User: How does a small helical binder grip a surface of exposed aromatic and aliphatic side chains bordered by charges? The target is a DUF6036 domain-containing protein from Carboxydothermus.

Target sequence: MIQSLKKITNIFEKEKIRYCLIGGLAVSFYAEPRSTFDIDILALWPEPQEIFFDILERNSVKFNYIKSSLADPVGDIIKAVIDNVSIDIIMARFPHEIDFVNNAIEVTIEEKEKFKIISLYDLIAQKLLAGGPKDLFDVAMLLKYNQKNISLDSLKLHLQKYKINLEPFLKFISIYEKDKGLF

Starting binder: SELERVVKEFKKLNPEEKKELLEALREVRKNGLEGFDELVEVLEEQSPEFQEAFVEFYLFATDEEIEEFAELR

Co-folded model of the target and the binder:
């Protein structure tokens, strides 16, 4: 997985395509490791997008393109396969998604390879905006595993920039967490 | 399963309670976090048993199970 990921991110670095790792890989970086093998990358695609397709073809990357509509929650997706590893390359479409990419931090994974990853607070924002049950579980785990590094006041201020109110989520979770030990 | 438990508790609700819950759930599915205020308000009016069953279900369920629950009456 890490080698396939580095192959695609090396292409992005060479072609000056800005990106950040998101999704399950990002959750695993900040919180408890998951068994998922999906790799999700949020990227600023070259324009016109045929340039991006040419870049991938020149580098012998097998992929399918999925066009989105303005009603879809995410932008266009390139579904690539590298060394039998599936990689979704998602178009950053909304202003907050562009901010996620621009705010990305550089991290070292497995003490060897450097990648750009979504920041912790932006990952929480992304999951709250998605709002599905798995996304909200991920937020709960991110809060639990990073509680010493998170100030709720600073997190709330950060989320306010995206017009996200954290309080309804905290109340919802408190219903469950009383005696369960999850958080 | 969490789905079986929450369905059992859901069936104890009166018709108005069922309607309010499913409408609130539809708002969360449509609007994400913006819909949670209404969902929390509806849940706060319910028994502790239903609250626990629903929150546990929502957190651990698959998207397919959430969809199945949303079609109840």
């Amino acid at each position: 997985m890490i080698q396939s990921l580095k192959k695609i991110t090396n292409i992005f670095e060479k072609e000056k395509i800005r990106y950040c790792l998101i999704g399950g890989l990002a959750v695993s970086f900040y919180a408890e490791p998951r068994s998922t093998f999906d790799i999700d990358i949020l990227a600023l695609w070259p324009e016109p997008q045929e340039i991006f397709f040419d870049i991938l073809e020149r580098n012998s990357v097998k992929f399918n393109y999925i066009k989105s509509s303005l009603a879809d929650p995410v932008g266009d997706i390139i579904k690539a396969v590298i060394d039998n590893v599936s990689i979704d390359i998602i178009m950053a479409r909304f202003p907050h998604e562009i901010d996620f990419v621009n705010n990305a931090i550089e991290v070292t994974i497995e003490e060897k390879e450097k990648f750009k990853i979504i920041s912790l607070y932006d990952l929480i924002a992304q999951k709250l905006l998605a709002g599905g049950p798995k996304d909200l579980f991920d937020v709960a785990m991110l809060l639990k595993y990073n509680q010493k590094n998170i100030s709720l006041d600073s997190l709330k201020l950060h989320l306010q920039k995206y017009k996200i109110n954290l309080e309804p989520f905290l109340k919802f979770i408190s219903i469950y967490e009383k005696d369960k030990g999850l958080f | 399963s969490e789905l079986e438990r929450v369905v059992k508790e859901f069936k104890k609700l009166n018709p108005e309670e069922k309607k309010e819950l499913l409408e609130a759930l539809r708002e969360v599915r449509k609007n994400g976090l913006e819909g949670f205020d209404e969902l929390v308000e509806v849940l706060e009016e319910q028994s502790p048993e239903f609250q626990e069953a629903f929150v546990e279900f929502y957190l651990f369920a698959t998207d397919e199970e959430i969809e199945e629950f949303a079609e109840l009456r």

Expert: It has to cover the nonpolar groups while leaving the charges with water or a partner. Every structure and binding effect here is computed, not measured. Residues numbered above 100 are the target's and the rest are the binder's. Each design is compared with the parent, the best so far.

User: What happens with leucine 33 to methionine, glutamate 56 to serine and phenylalanine 60 to glutamate? Leu33 touches Ile164, Glu56 touches Tyr176, and Phe60 lies against Phe137 and Tyr176.

Expert: Predicted binding is greatly improved, and this becomes the parent. Met33 grazes Leu128 and Asn165, Ser56 hydrogen-bonds to Asp179, and Glu60 hydrogen-bonds to Tyr176 and pairs with Lys180. Glu2 and Arg5 gain salt bridges to Lys180 and Asp179. This polar network probably helps, though no mutation can be credited alone.

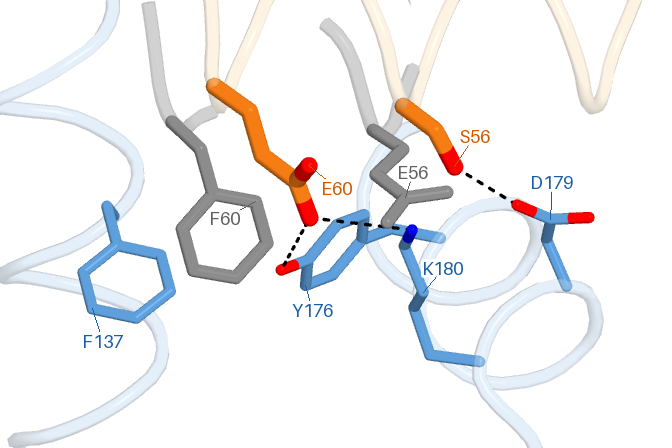
Phenylalanine 60 to glutamate and glutamate 56 to serine near Tyr176, Asp179 and Lys180, with old side chains gray, new ones orange and target residues blue. Dashes in these pictures mark polar contacts in a single prediction; the text goes by what most predictions agree on, which may be fewer bonds.

User: And phenylalanine 36 to methionine? This helix 3 ring contacts Leu136, Pro168, Phe169 and Phe172.

Expert: Computed binding is about unchanged, so the parent stays. Met36 keeps Pro168 and Phe172, while Met33 picks up Phe169, perhaps offsetting the smaller footprint.

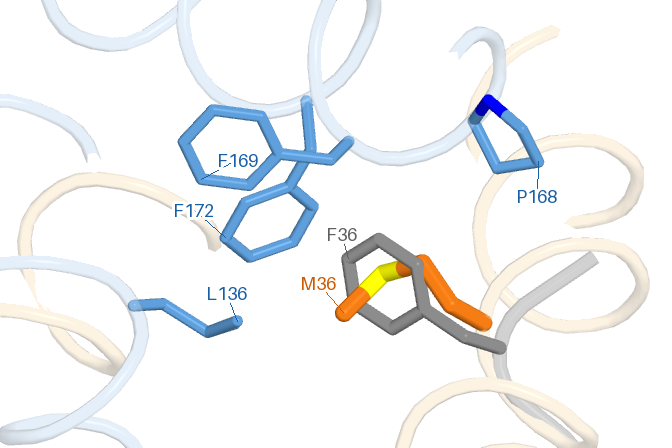
Phenylalanine 36 to methionine among Leu136, Pro168, Phe169 and Phe172.

User: Suppose that mutation joins glycine 35 to alanine and glutamate 52 to isoleucine? Gly35 has no lasting target contact, and Glu52 sits against the like-charged Asp179.

Expert: The modelled interaction gets much weaker. Met36 again misses Leu136 and Phe169, Ala35 makes no lasting contact, and Ile52 touches Asp179. A nonpolar group beside that charge may be costly, but the cause is not isolated.

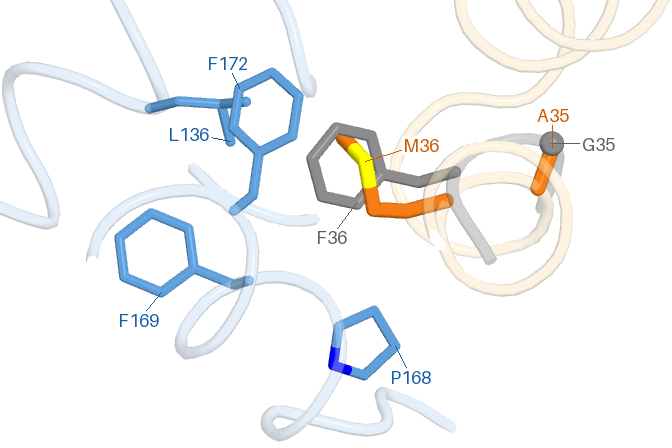
Phenylalanine 36 to methionine and glycine 35 to alanine, with Leu136, Pro168, Phe169 and Phe172.

User: What about arginine 5 to isoleucine, leucine 59 to glycine and glutamate 60 to aspartate? Arg5 pairs with Asp179, Leu59 meets Leu136, Phe172 and Tyr176, and Glu60 bridges Tyr176 and Lys180.

Expert: Computed binding drops sharply, with no reliable placement of the binder. Glycine removes a nonpolar side chain and can loosen helix 4, isoleucine cannot form a salt bridge, and aspartate has less reach. Any could contribute.

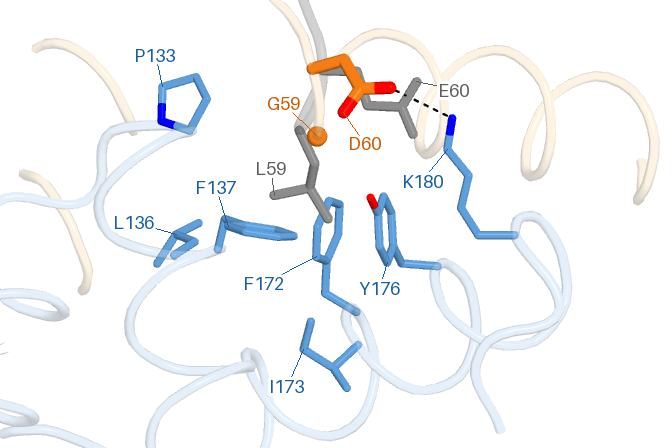
Leucine 59 to glycine and glutamate 60 to aspartate near Leu136, Phe172, Tyr176 and Lys180.

User: How does tyrosine 58 to serine fare? The ring rests on Pro133 and Phe172.

Expert: It is far less likely to bind, by the model, and its position is uncertain. Serine is presumably too small and polar to cover those target rings.

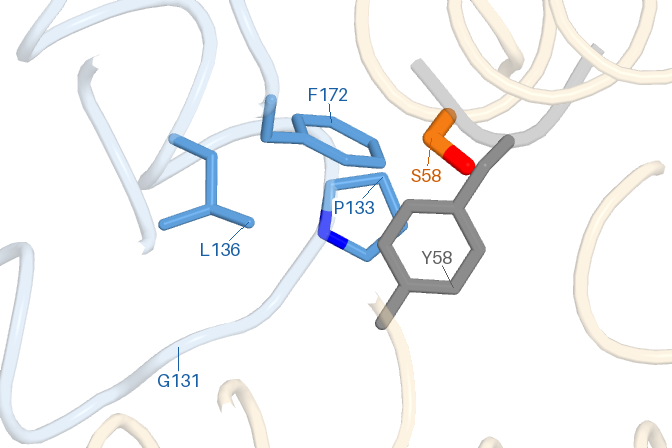
Tyrosine 58 to serine beside Pro133, Leu136 and Phe172.

User: And leucine 39 to phenylalanine, in helix 3? Leu39 only brushes Phe172.

Expert: Predicted binding is improved, and Phe39 is carried into the new parent. It settles against Phe172, so the larger aromatic side chain probably fills space that leucine leaves open.

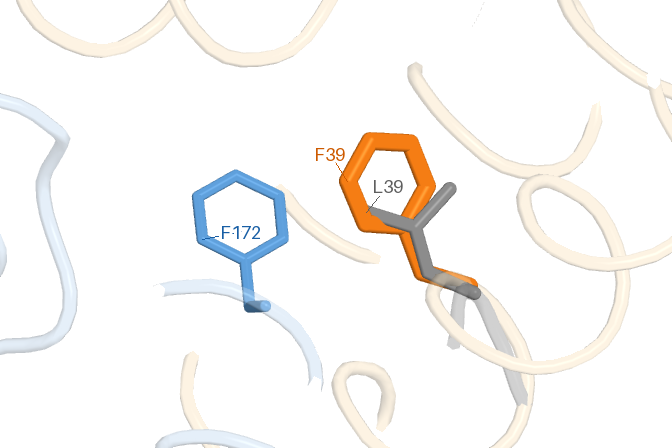
Leucine 39 to phenylalanine next to Phe172.

User: What of aspartate 37 to isoleucine, phenylalanine 39 to asparagine and glutamate 44 to glutamine? Asp37 touches Pro168, Phe39 meets Phe172, and Glu44 grazes Lys171.

Expert: That design scores far below the parent. Ile37 and Gln44 keep similar contacts, but Asn39 lets go of Phe172, Val40 loses Lys171, and Leu59 loses Phe137. Losing the ring is a plausible cause, though not separately tested.

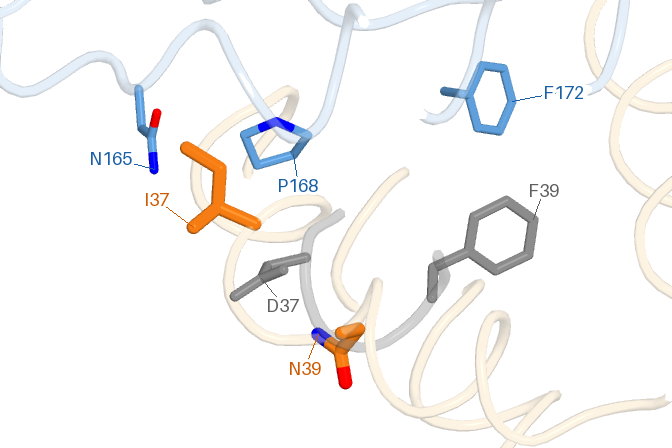
Aspartate 37 to isoleucine and phenylalanine 39 to asparagine near Asn165, Pro168 and Phe172.

User: Take arginine 5 to tyrosine, phenylalanine 36 to tryptophan and glutamate 60 to lysine. Arg5 and Glu60 pair with Asp179 and Lys180, while Phe36 lies between Leu136 and Phe172.

Expert: Predicted binding is greatly reduced. Trp36 misses Phe169, Tyr5 makes no lasting contact, and Lys60 only skims Tyr176. The Glu2 salt bridge and Ser56 hydrogen bond also disappear, suggesting that the disrupted polar network contributes.

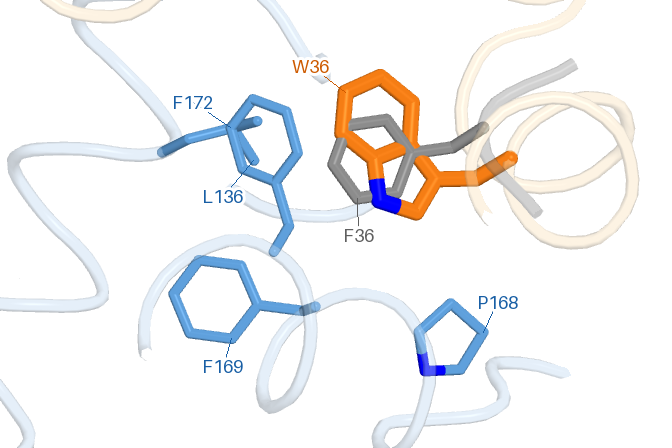
Phenylalanine 36 to tryptophan among Leu136, Pro168, Phe169 and Phe172.

User: How about phenylalanine 36 to methionine, leucine 59 to valine and glutamate 60 to phenylalanine? Phe36 and Leu59 share Leu136 and Phe172, and Glu60 holds Tyr176 and Lys180.

Expert: Computed binding goes far down, and no dependable arrangement emerges. Reduced nonpolar coverage and the removal of Glu60's polar bonds could both matter.

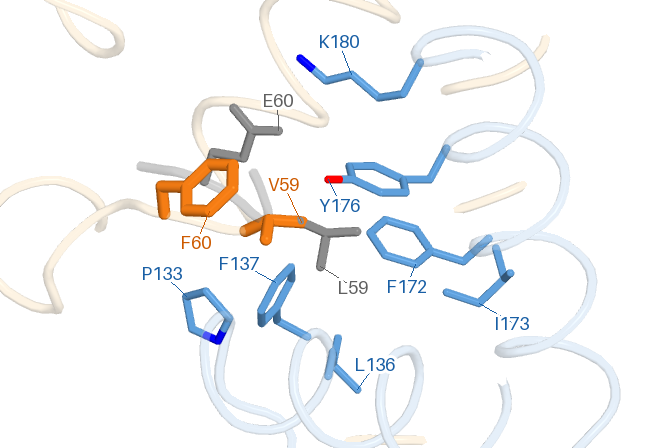
Leucine 59 to valine and glutamate 60 to phenylalanine near Phe137, Phe172, Tyr176 and Lys180.

User: And arginine 5 to threonine, valine 40 to leucine and glutamate 60 to arginine? Val40 touches Pro168, Lys171 and Phe172, while Arg5 and Glu60 pair with Asp179 and Lys180.

Expert: The modelled interaction gets far weaker, leaving the binder's position unresolved. Arg60 would bring positive charge toward Lys180, Thr5 cannot replace the salt bridge, and Leu40 might crowd the interface. Their effects cannot be separated.

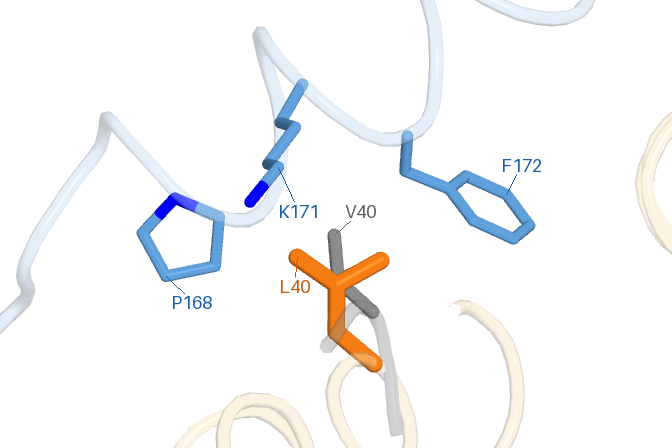
Valine 40 to leucine beside Pro168, Lys171 and Phe172.

User: What does leucine 59 to valine do alone? Leu59 reaches Leu136, Phe137, Phe172 and Tyr176.

Expert: Predicted binding is sharply reduced. Val59 keeps Phe137 and Tyr176 but loses Leu136 and Phe172. Leucine's length seems necessary to span this patch, consistent with the glycine design too.

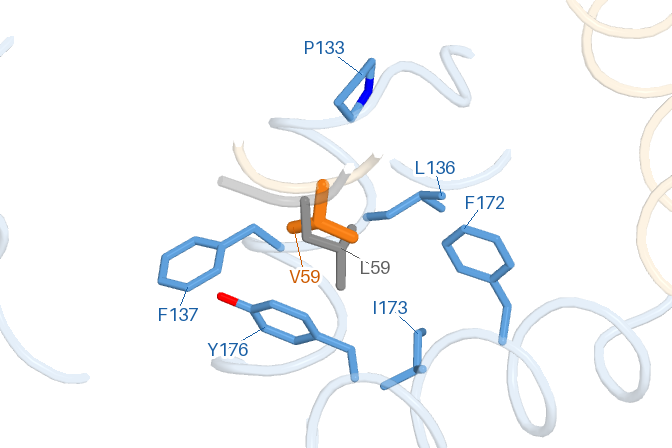
Leucine 59 to valine among Leu136, Phe137, Phe172 and Tyr176.

User: And glutamate 52 to lysine? Glu52 lies against Asp179, acid beside acid.

Expert: The design scores about level with the parent, which stays. Lys52 touches Asp179 without forming a salt bridge. Water may screen either charge here.

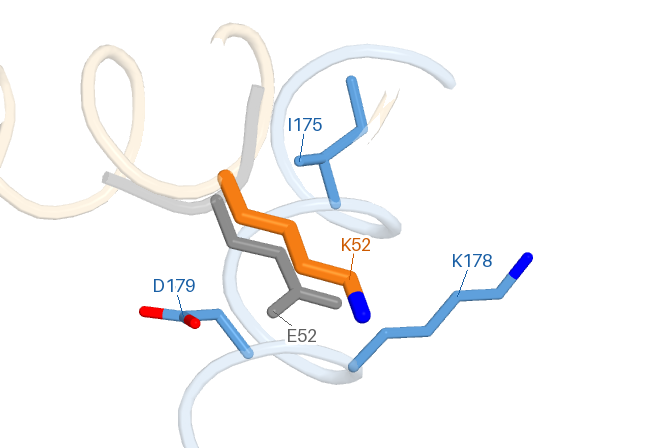
Glutamate 52 to lysine near Ile175, Lys178 and Asp179.

User: What about valine 55 to phenylalanine? In helix 4, Val55 nestles against Phe172, Ile175 and Tyr176.

Expert: Computed binding falls steeply, and the model cannot place the binder with confidence. The space probably cannot hold a ring.

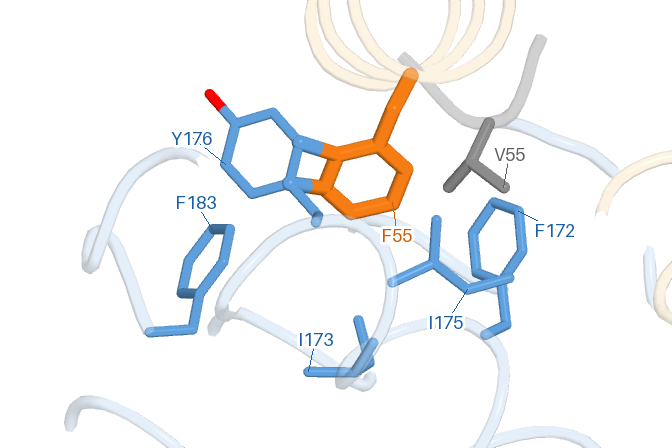
Valine 55 to phenylalanine among Phe172, Ile175 and Tyr176.

User: And aspartate 37 to serine, where Asp37 touches Pro168?

Expert: Predicted binding is essentially unchanged, and Asp37 stays. Serine also touches Pro168, suggesting this contact needs no charge.

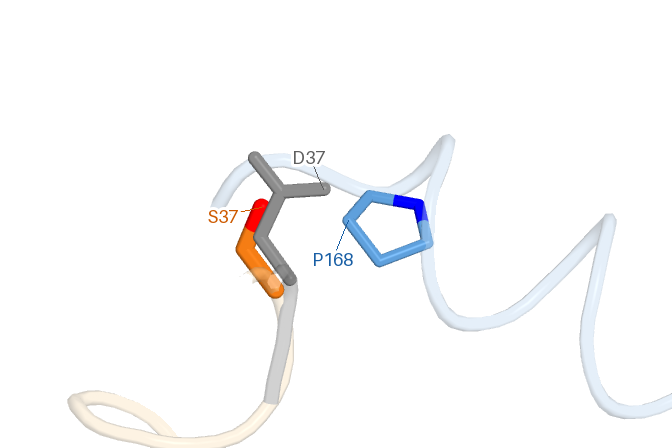
Aspartate 37 to serine beside Pro168.

User: Does glutamate 44 to aspartate matter? Glu44 just grazes Lys171.

Expert: The modelled interaction holds about steady, and Glu44 stays. Asp44 makes the same glancing contact, so this position probably contributes little.

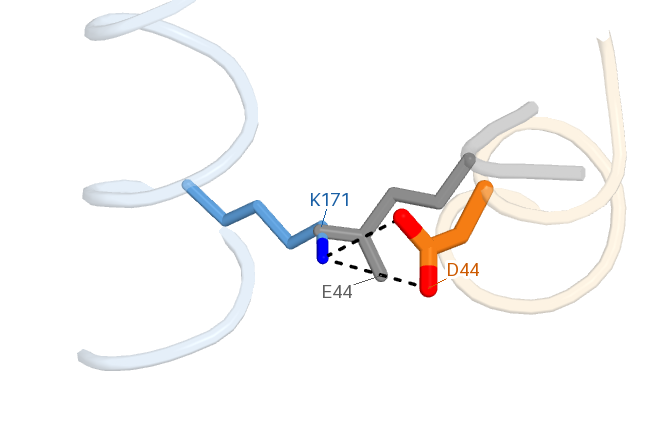
Glutamate 44 to aspartate near Lys171.

User: How does valine 55 to methionine go, given Val55's contacts with Phe172, Ile175 and Tyr176?

Expert: It is much less likely to bind, by the model, with no trustworthy complex. Methionine is flexible but still larger than valine, so, as with phenylalanine, crowding is the likely problem.

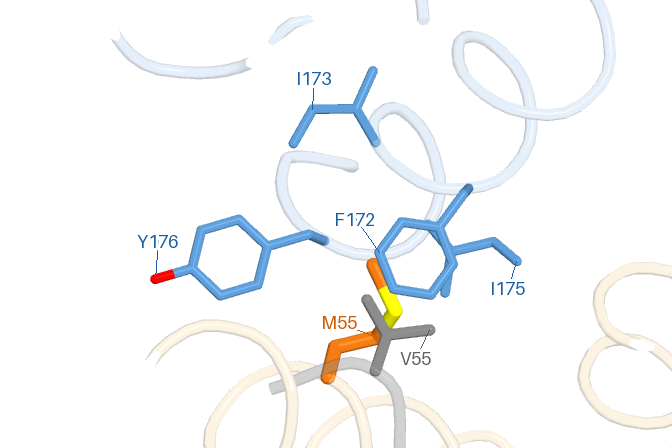
Valine 55 to methionine among Phe172, Ile175 and Tyr176.

User: Consider methionine 33 to glutamate, phenylalanine 36 to methionine and leucine 59 to valine. Met33 touches Leu128, and the other two share Leu136 and Phe172.

Expert: It scores far below the parent, without a convincing placement. Val59 alone already lowers predicted binding greatly, so the cost of putting a charge near Leu128 is unknown.

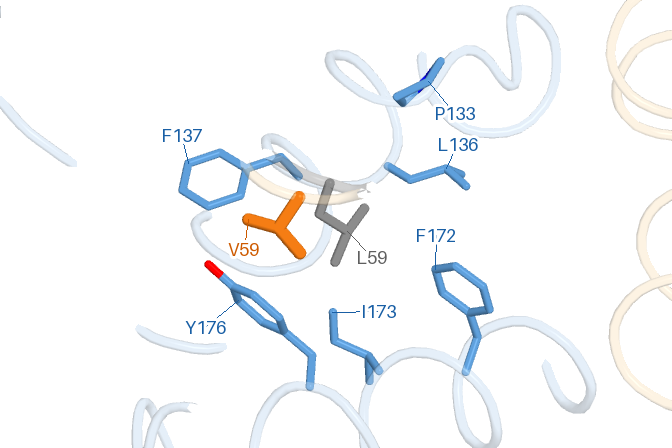
Leucine 59 to valine, laid onto the earlier design's pose, near Leu136, Phe137, Phe172 and Tyr176.

User: And phenylalanine 36 to methionine alone, in the parent carrying Phe39? Phe36 still contacts Leu136, Pro168, Phe169 and Phe172.

Expert: Computed binding goes down. Met36 keeps all but Phe169. The same mutation is neutral in the Leu39 parent, where Met33 takes over that contact, so its cost seems to depend on its neighbours.

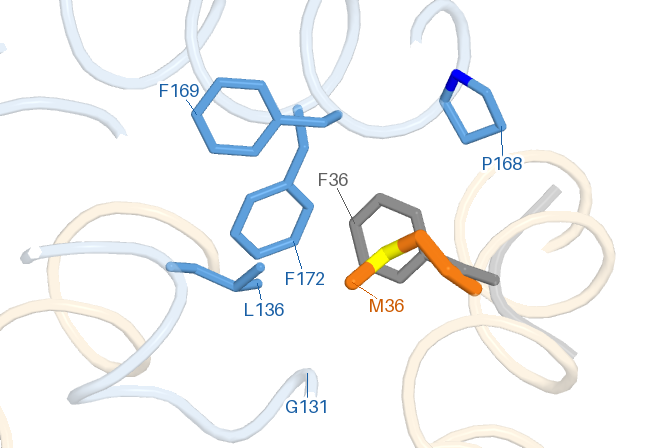
Phenylalanine 36 to methionine near Leu136, Pro168, Phe169 and Phe172.

User: Which design is best overall?

Expert: The one carrying Met33, Phe39, Ser56 and Glu60, whose predicted binding is greatly improved over the start, with a confidently modelled interface.

Final binder: SELERVVKEFKKLNPEEKKELLEALREVRKNGMEGFDEFVEVLEEQSPEFQEAFVSFYLEATDEEIEEFAELR

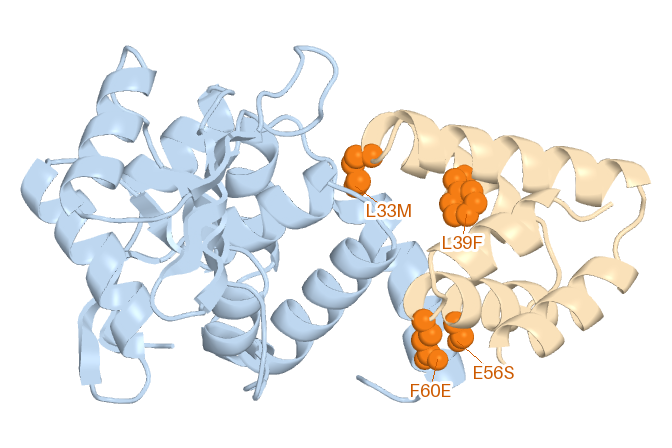
The whole final complex, with the target pale blue, the binder pale orange and side chains that differ from the start as orange spheres.

User: So what does this target want?

Expert: The predictions favor a closely fitted nonpolar surface around the target's Phe172, built from binder helices 3 and 4: phenylalanines at 36 and 39, an aromatic ring at 58, compact valine at 55 and leucine's reach at 59. Val40 and Leu43 complete that surface.

At the edge, they favor Arg5 and Ser56 toward Asp179, Glu60 toward Tyr176 and Lys180, and Glu2 toward Lys180, although these are supported only as a group. Positions 37, 44 and 52 tolerate the polar replacements tried singly. The predictions argue against enlarging 55, shortening 58 or 59, and combinations that dismantle the salt bridges or put positive charge at 60.